User: One tryptophan stands out at this target site. It sits on a strand, with lysines, tyrosines and an arginine elsewhere in the site. The target is small ribosomal subunit protein bS6 from an Omnitrophica bacterium, possibly just one domain of it. The binder is a 92-residue minibinder. I'll give both sequences, then ask about one substitution at a time.

Target: MKKYEGMFIIKADLAKEGLEKTATQVQDIIKKQDGSLDNIKEWGKQKLAYPIKKHKEGVYYLIDFHIDTTAIAKIRRSFSLNESILRVLITEQA

Starting binder: EEFEEFLDEFEFEEEEGNPDWNAANLLAVAADMFEWVEEGRGDLDVLRRLRRFADRVYRRAVTDESLTPSQKRAIKRARDRVEEYRREAASQ

Predicted structure:
Amino acid sequence: MKKYEGMFIIKADLAKEGLEKTATQVQDIIKKQDGSLDNIKEWGKQKLAYPIKKHKEGVYYLIDFHIDTTAIAKIRRSFSLNESILRVLITEQA
Amino acid sequence: EEFEEFLDEFEFEEEEGNPDWNAANLLAVAADMFEWVEEGRGDLDVLRRLRRFADRVYRRAVTDESLTPSQKRAIKRARDRVEEYRREAASQ
């Protein structure tokens, strides 16, 4: 198990319930691979430096978690299938 | 996504820096670098341009006080990943 930070950019035009559902889906994907959630921070809505999938704004969501390194590829694939997630950056932490 | 068009615009607007180069946008761009290299781009010219862009993003990140050390490391890792792909492509 290693420590990671996941940055997620979520579509900003979702209703509050859609944002919460997407955040829950991210957490569930990590837990399904036996990951443990350490910290969750909402950076909020931000203007993007350039449009992503025609969206000019995104909601930033940061999660610190522990998971087996072999599960990273699986969760990245699961995140990429979610149409509400514009971008994902997963980085290993010291 | 059409990242080459973005690189063209970035290179022309470098003087102003892009008005939204805040911590969130530096991290979004780092995520794009992972996406671009993960798609298996084999074009050495594109990878060289991406590497130069990645170096500039990292330079801005190093001095950005709104980024955490962990976030700066993430941007550095994205740049290092681009360089790994560039070296692999060059060794073909």
């Amino acid at each position: 198990m290693k420590k990671y930070e996941g940055m997620f950019i979520i579509k900003a035009d979702l209703a509050k319930e859609g944002l919460e559902k997407t955040a829950t889906q991210v957490q569930d994907i990590i837990k399904k691979q036996d990951g443990s959630l350490d910290n969750i921070k909402e950076w909020g809505k931000q203007k993007l430096a350039y449009p992503i999938k025609k969206h000019k704004e995104g909601v930033y969501y940061l999660i610190d978690f522990h998971i087996d390194t072999t599960a990273i590829a699986k969760i990245r694939r699961s995140f990429s299938l979610n149409e509400s997630i514009l971008r994902v950056l997963i980085t290993e932490q010291a | 996504e059409e990242f080459e068009e973005f690189l063209d615009e970035f290179e022309f607007e470098e003087e102003e820096g892009n008005p939204d180069w805040n911590a969130a946008n530096l991290l979004a761009v780092a995520a794009d670098m992972f996406e671009w290299v993960e798609e298996g781009r084999g074009d050495l010219d594109v990878l060289r341009r991406l590497r130069r862009f990645a170096d500039r993003v990292y330079r801005r990140a190093v001095t950005d006080e709104s980024l955490t050390p962990s976030q700066k490391r993430a941007i550095k890792r994205a740049r290092d990943r681009v360089e790994e792909y560039r070296r692999e492509a060059a060794s073909q």

How should I read the answers?

Reply: As a structure prediction model's opinion of the interface; the structures and outcomes are all computed, and none is a laboratory measurement. Each trial changes the working design, the best one so far, and a substitution is kept only if it is predicted to improve on it. The tryptophan is the target's Trp43. At the start, the model can't place the binder on the target with confidence, so no contact of the starting design can be relied on.

User: Then the first trial is on helix 2 of the binder: asparagine 25 to valine. A polar amide becomes a branched, greasy side chain, and what the asparagine touches is unknown. Up, down, or flat for binding?

Reply: Down, by prediction. The starting sequence stays as the working design. The valine version has no dependable placement either, so no contact explains the drop. One inference is that the polar group is useful here, since valine can't form hydrogen bonds through its side chain.

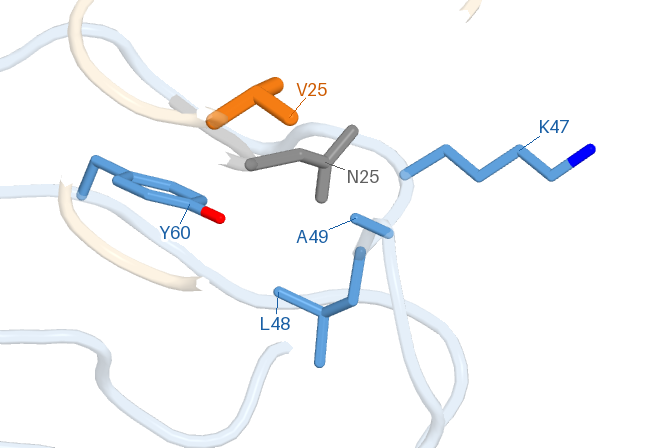
Asparagine 25 to valine, with the old side chain in gray, the new one in orange, and target residues Lys47, Leu48, Ala49 and Tyr60 in blue. Throughout, dashed lines are the polar contacts of just the one model drawn; only those that persist from model to model count as bonds in the text.

User: Next, alanine 28 to serine, also on helix 2. It adds a small hydroxyl, and the alanine's own contacts are still uncertain. Does that help or harm the binder?

Reply: It harms predicted binding, so alanine stays. The model doesn't settle on a pose for serine, and the contacts offer no reason for the loss.

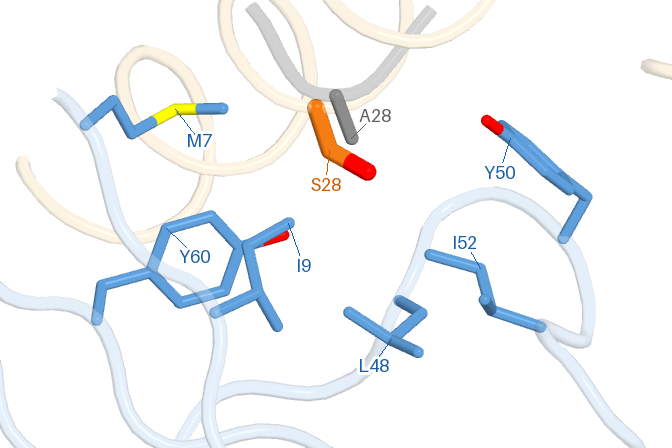
Alanine 28 to serine, shown with target residues Met7, Ile9, Leu48, Tyr50, Ile52 and Tyr60.

User: Further along helix 2, glutamate 38 to aspartate keeps the negative charge but shortens the side chain. The glutamate has no known partner. Does the binder attach better than before?

Reply: No, about as before, the model predicts. The working design is unchanged. No reliable contacts appear, but keeping the charge may be why so little shifts.

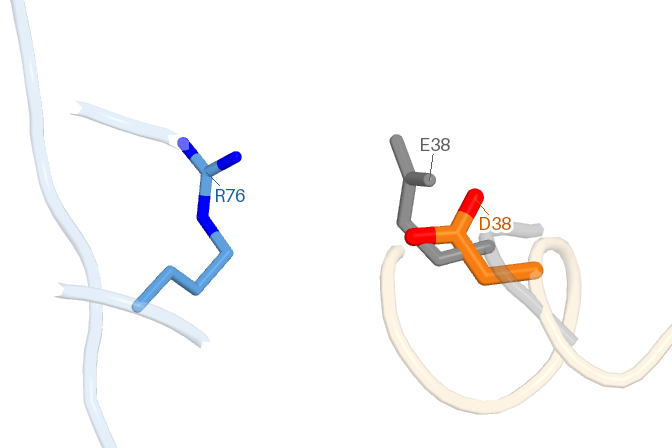
Glutamate 38 to aspartate, shown with target residue Arg76.

User: Now alanine 30 to tyrosine, in the middle of helix 2. A very small side chain becomes a large aromatic one, and again the old contacts can't be read. Which way does binding go?

Reply: Down, in the model's estimate, and alanine is retained. The new tyrosine has no trustworthy contacts. Its bulk may simply be hard to accommodate, though that is a guess from size alone.

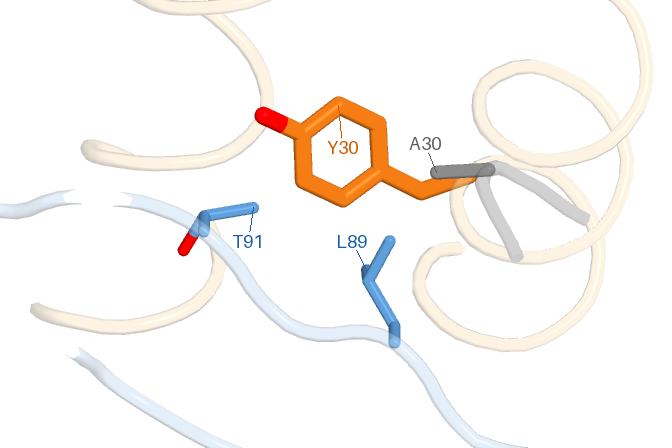
Alanine 30 to tyrosine, shown with target residues Leu89 and Thr91.

User: Moving to helix 1, phenylalanine 6 to glycine removes an entire aromatic side chain. Its role at the interface is not yet visible. Help or harm?

Reply: Harm, according to the prediction, so phenylalanine remains. Glycine has no side chain to pack with, which probably costs something, whether against the target or within the binder. Without a settled pose, the two can't be told apart.

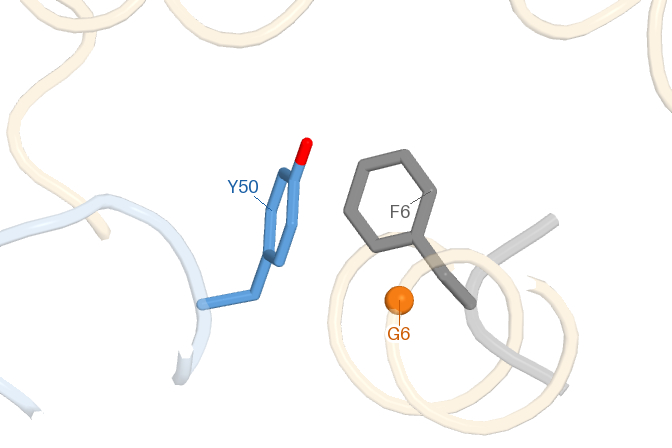
Phenylalanine 6 to glycine, shown with target residue Tyr50.

User: Back on helix 2, alanine 31 to serine is another small hydroxyl addition, at a residue whose contacts are unresolved. Is attachment better afterward?

Reply: No, the binder is expected to attach less well. Alanine 31 stays in the working design. Serine is slightly larger and more polar, but no dependable contact shows why that should hurt.

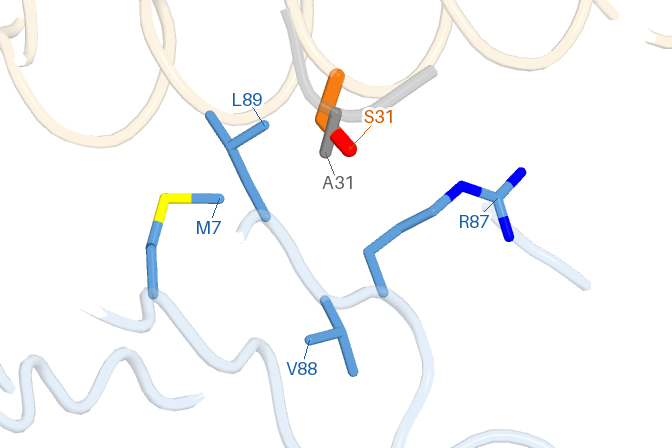
Alanine 31 to serine, shown with target residues Met7, Arg87, Val88 and Leu89.

User: Leucine 27 to methionine, on the same helix, swaps one nonpolar side chain for a more flexible one. The leucine's partners are unknown too. Up, down, or flat?

Reply: Down again in the prediction, and leucine is kept. Both residues are nonpolar, so loss of greasiness is not an obvious cause. Methionine's flexibility might matter, but the model gives no firm contacts to test that.

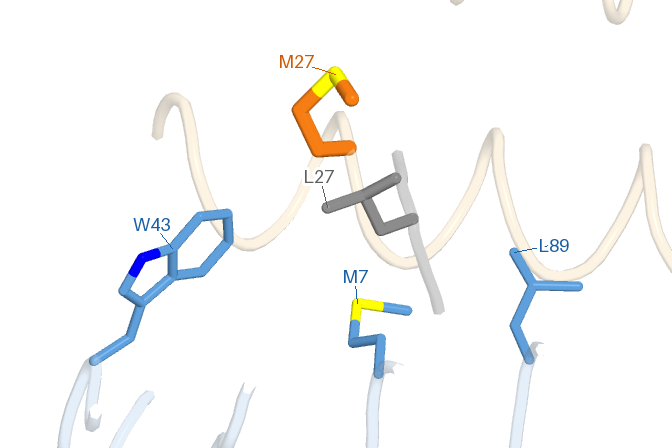
Leucine 27 to methionine, shown with target residues Met7, Trp43 and Leu89.

User: What about alanine 24 to glutamate? That puts a long, negatively charged side chain on helix 2 where there is a tiny neutral one, with its surroundings still unclear. Does it help?

Reply: No, it harms computed binding, and alanine 24 stays. The glutamate gains no reliable partner. A plausible reason is that a charged, bulkier group doesn't suit this spot.

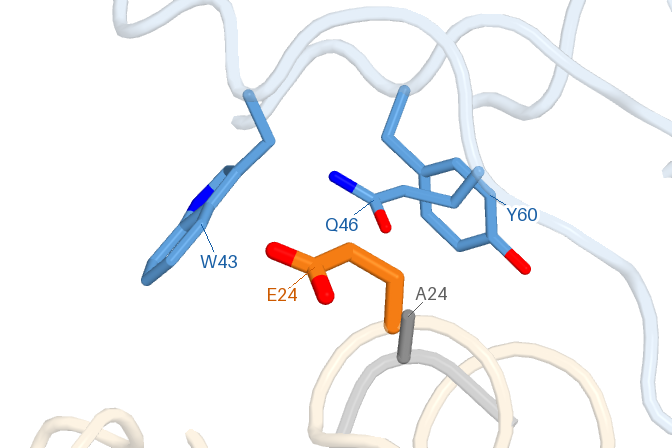
Alanine 24 to glutamate, shown with target residues Trp43, Gln46 and Tyr60.

User: Let me return to asparagine 25, this time changing it to phenylalanine. It is large and aromatic where valine was smaller and branched. The asparagine's contacts remain uncertain. Would the binder hold on better?

Reply: No, less well, by prediction, so asparagine stays. The pose is still unsettled. Valine and phenylalanine differ greatly in size, yet both lack the amide and both fare worse, which fits the idea that polarity matters at this position.

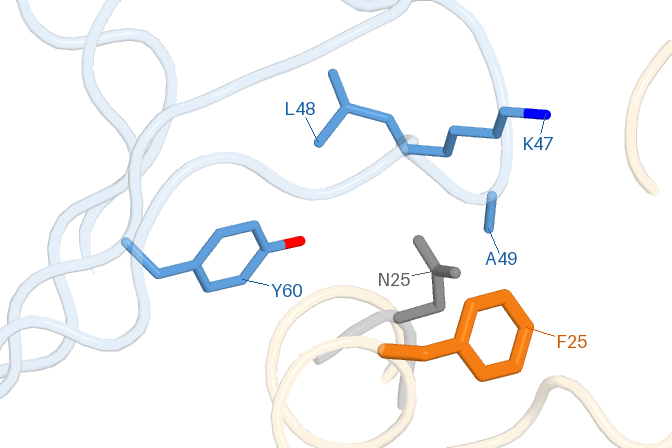
Asparagine 25 to phenylalanine, shown with target residues Lys47, Leu48, Ala49 and Tyr60.

User: Now helix 4: serine 70 to threonine. The hydroxyl stays and a methyl group is added. Nothing certain can be said about what the serine touches. Which way?

Reply: Up, and by a large margin in the prediction. Threonine 70 joins the working design. The model now places the binder with enough confidence to read contacts, and threonine 70 lies against the target's Thr91 and Gln93. The added methyl probably offers more surface for packing, though so small a group is a thin explanation for so large a change.

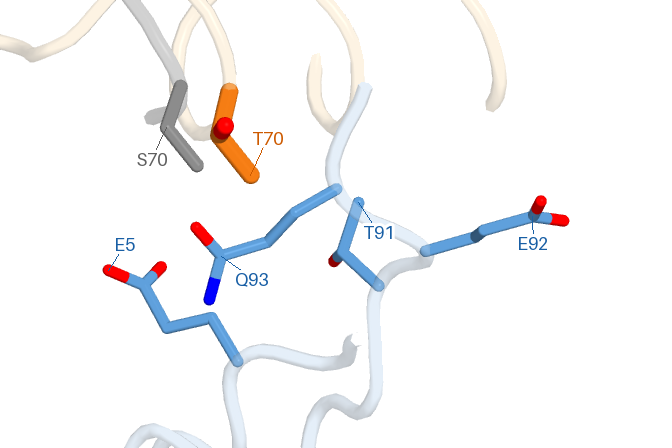
Serine 70 to threonine, shown with target residues Glu5, Thr91, Glu92 and Gln93.

User: With contacts now readable, alanine 28 makes only slight contact with the target's Met7, Ile9, Tyr50 and Tyr60. Take alanine 28 to glutamine, a longer side chain ending in an amide. Does it help or harm?

Reply: It helps, and the predicted gain is again large, so glutamine 28 is carried forward. It packs against the target's Ile9, Leu48, Ala49, Tyr50 and Ile52, and its side chain hydrogen-bonds to the backbone of Ala49 and Tyr50. Binder Asn25 gives up a hydrogen bond to the backbone of Ala49. Glutamine's reach and polarity likely account for the gain. Serine is polar but much shorter, and it was tried before the pose was settled, so the comparison is indirect.

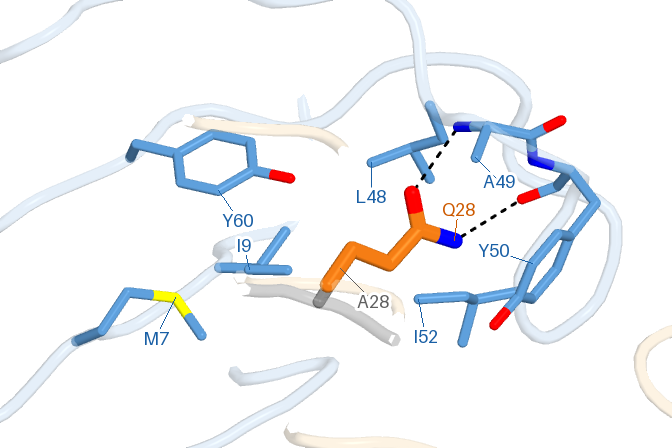
Alanine 28 to glutamine, shown with target residues Met7, Ile9, Leu48, Ala49, Tyr50, Ile52 and Tyr60.

User: Beside threonine 70 on helix 4, glutamine 71 hydrogen-bonds to the target's Glu5 and packs against Glu5 and Trp43. If it becomes tyrosine, does the binder attach better?

Reply: No, it is predicted to attach less well, and glutamine 71 stays. Tyrosine packs on Glu5 and Met7 and hydrogen-bonds to the backbone of Gly6 and Met7, while binder Thr68 picks up contact with Glu5. What goes missing is residue 71's own hydrogen bond to Glu5 and its packing on Trp43. With gains and losses together, the contacts don't settle why the result is worse.

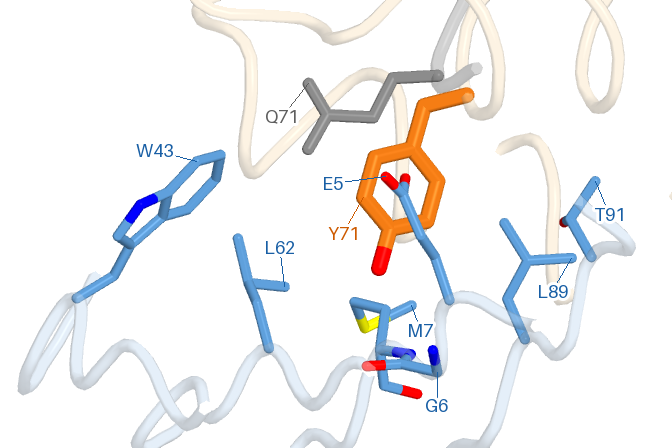
Glutamine 71 to tyrosine, shown with target residues Glu5, Gly6, Met7, Trp43, Leu62, Leu89 and Thr91.

User: On helix 2, aspartate 32 hydrogen-bonds to the target's Tyr50, packs on Tyr50 and Arg87, and forms a salt bridge with Arg87. Serine would be shorter and uncharged. Up, down, or flat?

Reply: Up, by a clear predicted step, and serine 32 enters the working design. It hydrogen-bonds to both Tyr50 and Arg87 and still packs on Tyr50, but the salt bridge is gone. Nearby, binder Ala31 now packs on Arg87, and Glu2 shifts its packing from Pro51 to Tyr50. Losing a salt bridge would ordinarily suggest a penalty, so the contacts don't fully explain the improvement.

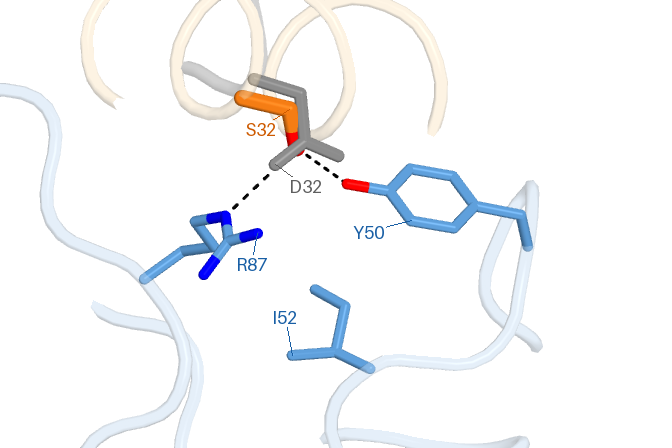
Aspartate 32 to serine, shown with target residues Tyr50, Ile52 and Arg87.

User: Tryptophan 21 is in the loop before helix 2 and only grazes the target's Ala49. Changing it to aspartate replaces a big aromatic ring with a small charge. Help or harm?

Reply: Harm, the model predicts, so tryptophan stays. Aspartate 21 has no stable contact with the target, and the hydrogen bond from binder Asn25 moves from the backbone of Lys47 to that of Ala49. Loss of the aromatic surface is a likely contributor.

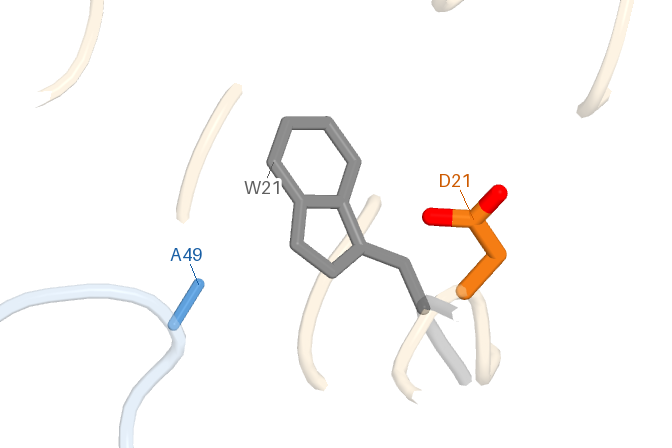
Tryptophan 21 to aspartate, shown with target residue Ala49.

User: At the very start of the binder, glutamate 1 has no lasting contact with the target. Does changing it to glycine make the binder attach better?

Reply: No, about as before in the prediction, and glutamate 1 is kept. Glycine makes no lasting contact either, which fits the flat result. Elsewhere, binder Glu35 gains a salt bridge with the target's Arg87, without a visible benefit overall.

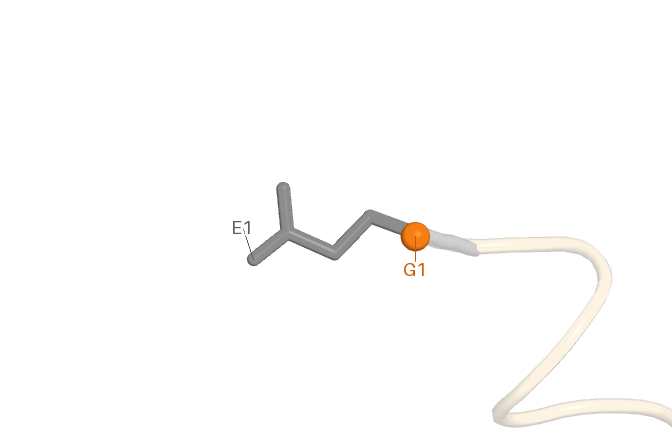
Glutamate 1 to glycine, with no target residue close enough to be drawn.

User: Back to tryptophan 21, with its light touch on the target's Ala49. This time it becomes tyrosine, a smaller aromatic carrying a hydroxyl. Which way does binding go?

Reply: Flat, by prediction, and tryptophan remains in the working design. Tyrosine 21 packs on Ala49 more firmly, but that brings no overall gain. Since aspartate does worse here, an aromatic side chain may be what the position needs, with either ring acceptable.

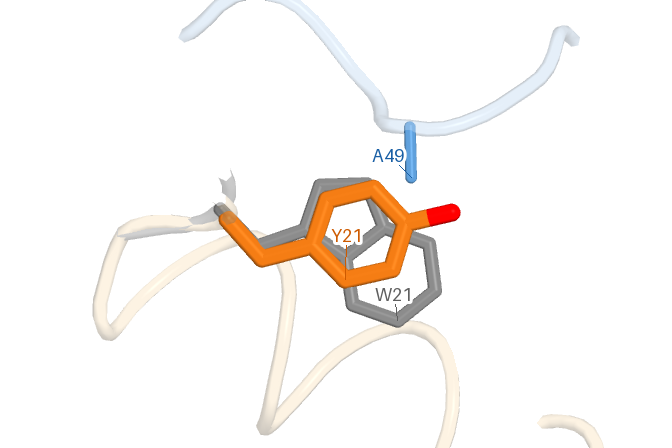
Tryptophan 21 to tyrosine, shown with target residue Ala49.

User: Alanine 31 now packs on the target's Arg87. Changing it to glutamate brings a negative charge toward that positive one. Does it help or harm?

Reply: Neither, really: predicted binding is about the same, and alanine stays. Glutamate 31 does form a salt bridge with Arg87 and packs on Arg87 and Leu89. Binder Glu35 also gains a salt bridge there but loses its packing, and Ser32 loses its hydrogen bond to Arg87. The new attraction may be offset by those losses.

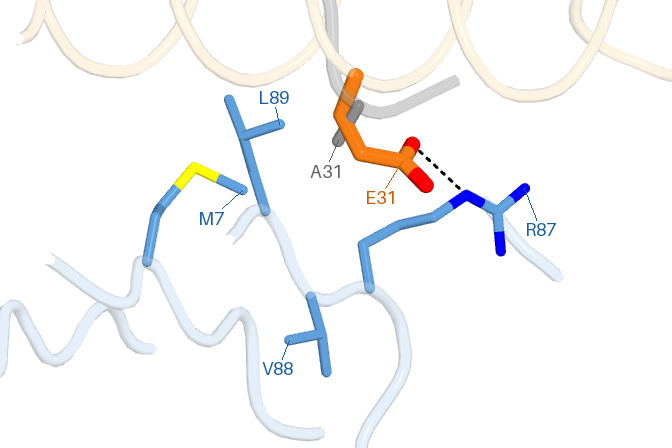
Alanine 31 to glutamate, shown with target residues Met7, Arg87, Val88 and Leu89.

User: So where does the working design end up?

Reply: It carries threonine 70, glutamine 28 and serine 32, and it is the best overall. It is predicted to be far better than the starting design, with a confidently modelled interface.

Final binder: EEFEEFLDEFEFEEEEGNPDWNAANLLQVAASMFEWVEEGRGDLDVLRRLRRFADRVYRRAVTDESLTPTQKRAIKRARDRVEEYRREAASQ

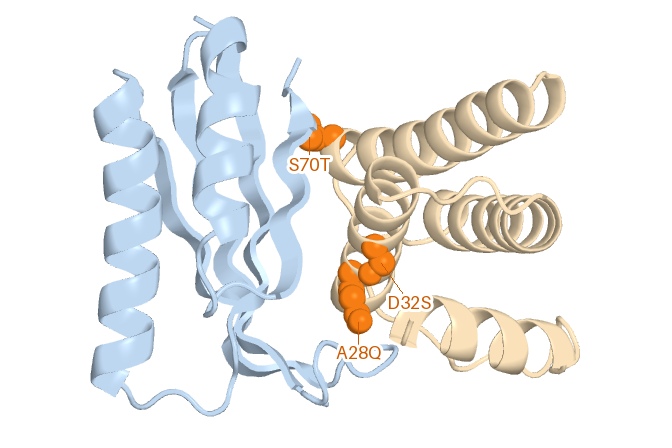
The whole final complex, with the target in pale blue, the binder in pale orange, and the side chains that differ from the start as orange spheres.

User: What, then, does this target want from a binder?

Reply: The predictions favor helix 2 as the main contact surface, supported by helices 1 and 4. Around the target's Trp43, they favor compact, nonpolar residues: alanine 23, alanine 24 and leucine 27 all pack there. Glutamate at 24 and methionine at 27 fare worse, though both were tried before the pose was clear.

Along the target's stretch from Lys47 to Ile52, amide side chains look useful. Asparagine 25 hydrogen-bonds to the backbone of Lys47, and both nonpolar replacements score as harmful. Glutamine 28 reaches the backbone of Ala49 and Tyr50 while packing on its neighbors. On helix 1, phenylalanine 6 packs on Tyr50, and removing its side chain is unfavorable.

At the target's Arg87, more charge is not automatically better. Serine at 32 is favored over aspartate, and glutamate at 31 adds a salt bridge without a net gain. Alanine 31 remains a sound choice, since serine there also did worse in the early, unsettled pose.

On helix 4, threonine 70 suits Thr91 and Gln93, and glutamine 71 suits Glu5 better than tyrosine does. At the edge, position 21 seems to prefer an aromatic residue to aspartate, while the tested changes at 1 and 38 make little difference.

What to avoid, on these predictions, is greasy residues at 25, an acid at 24 or 21, and bulky tyrosine at 30. All of this is guidance for choosing the next design; whether any of these binders truly holds the target is unknown.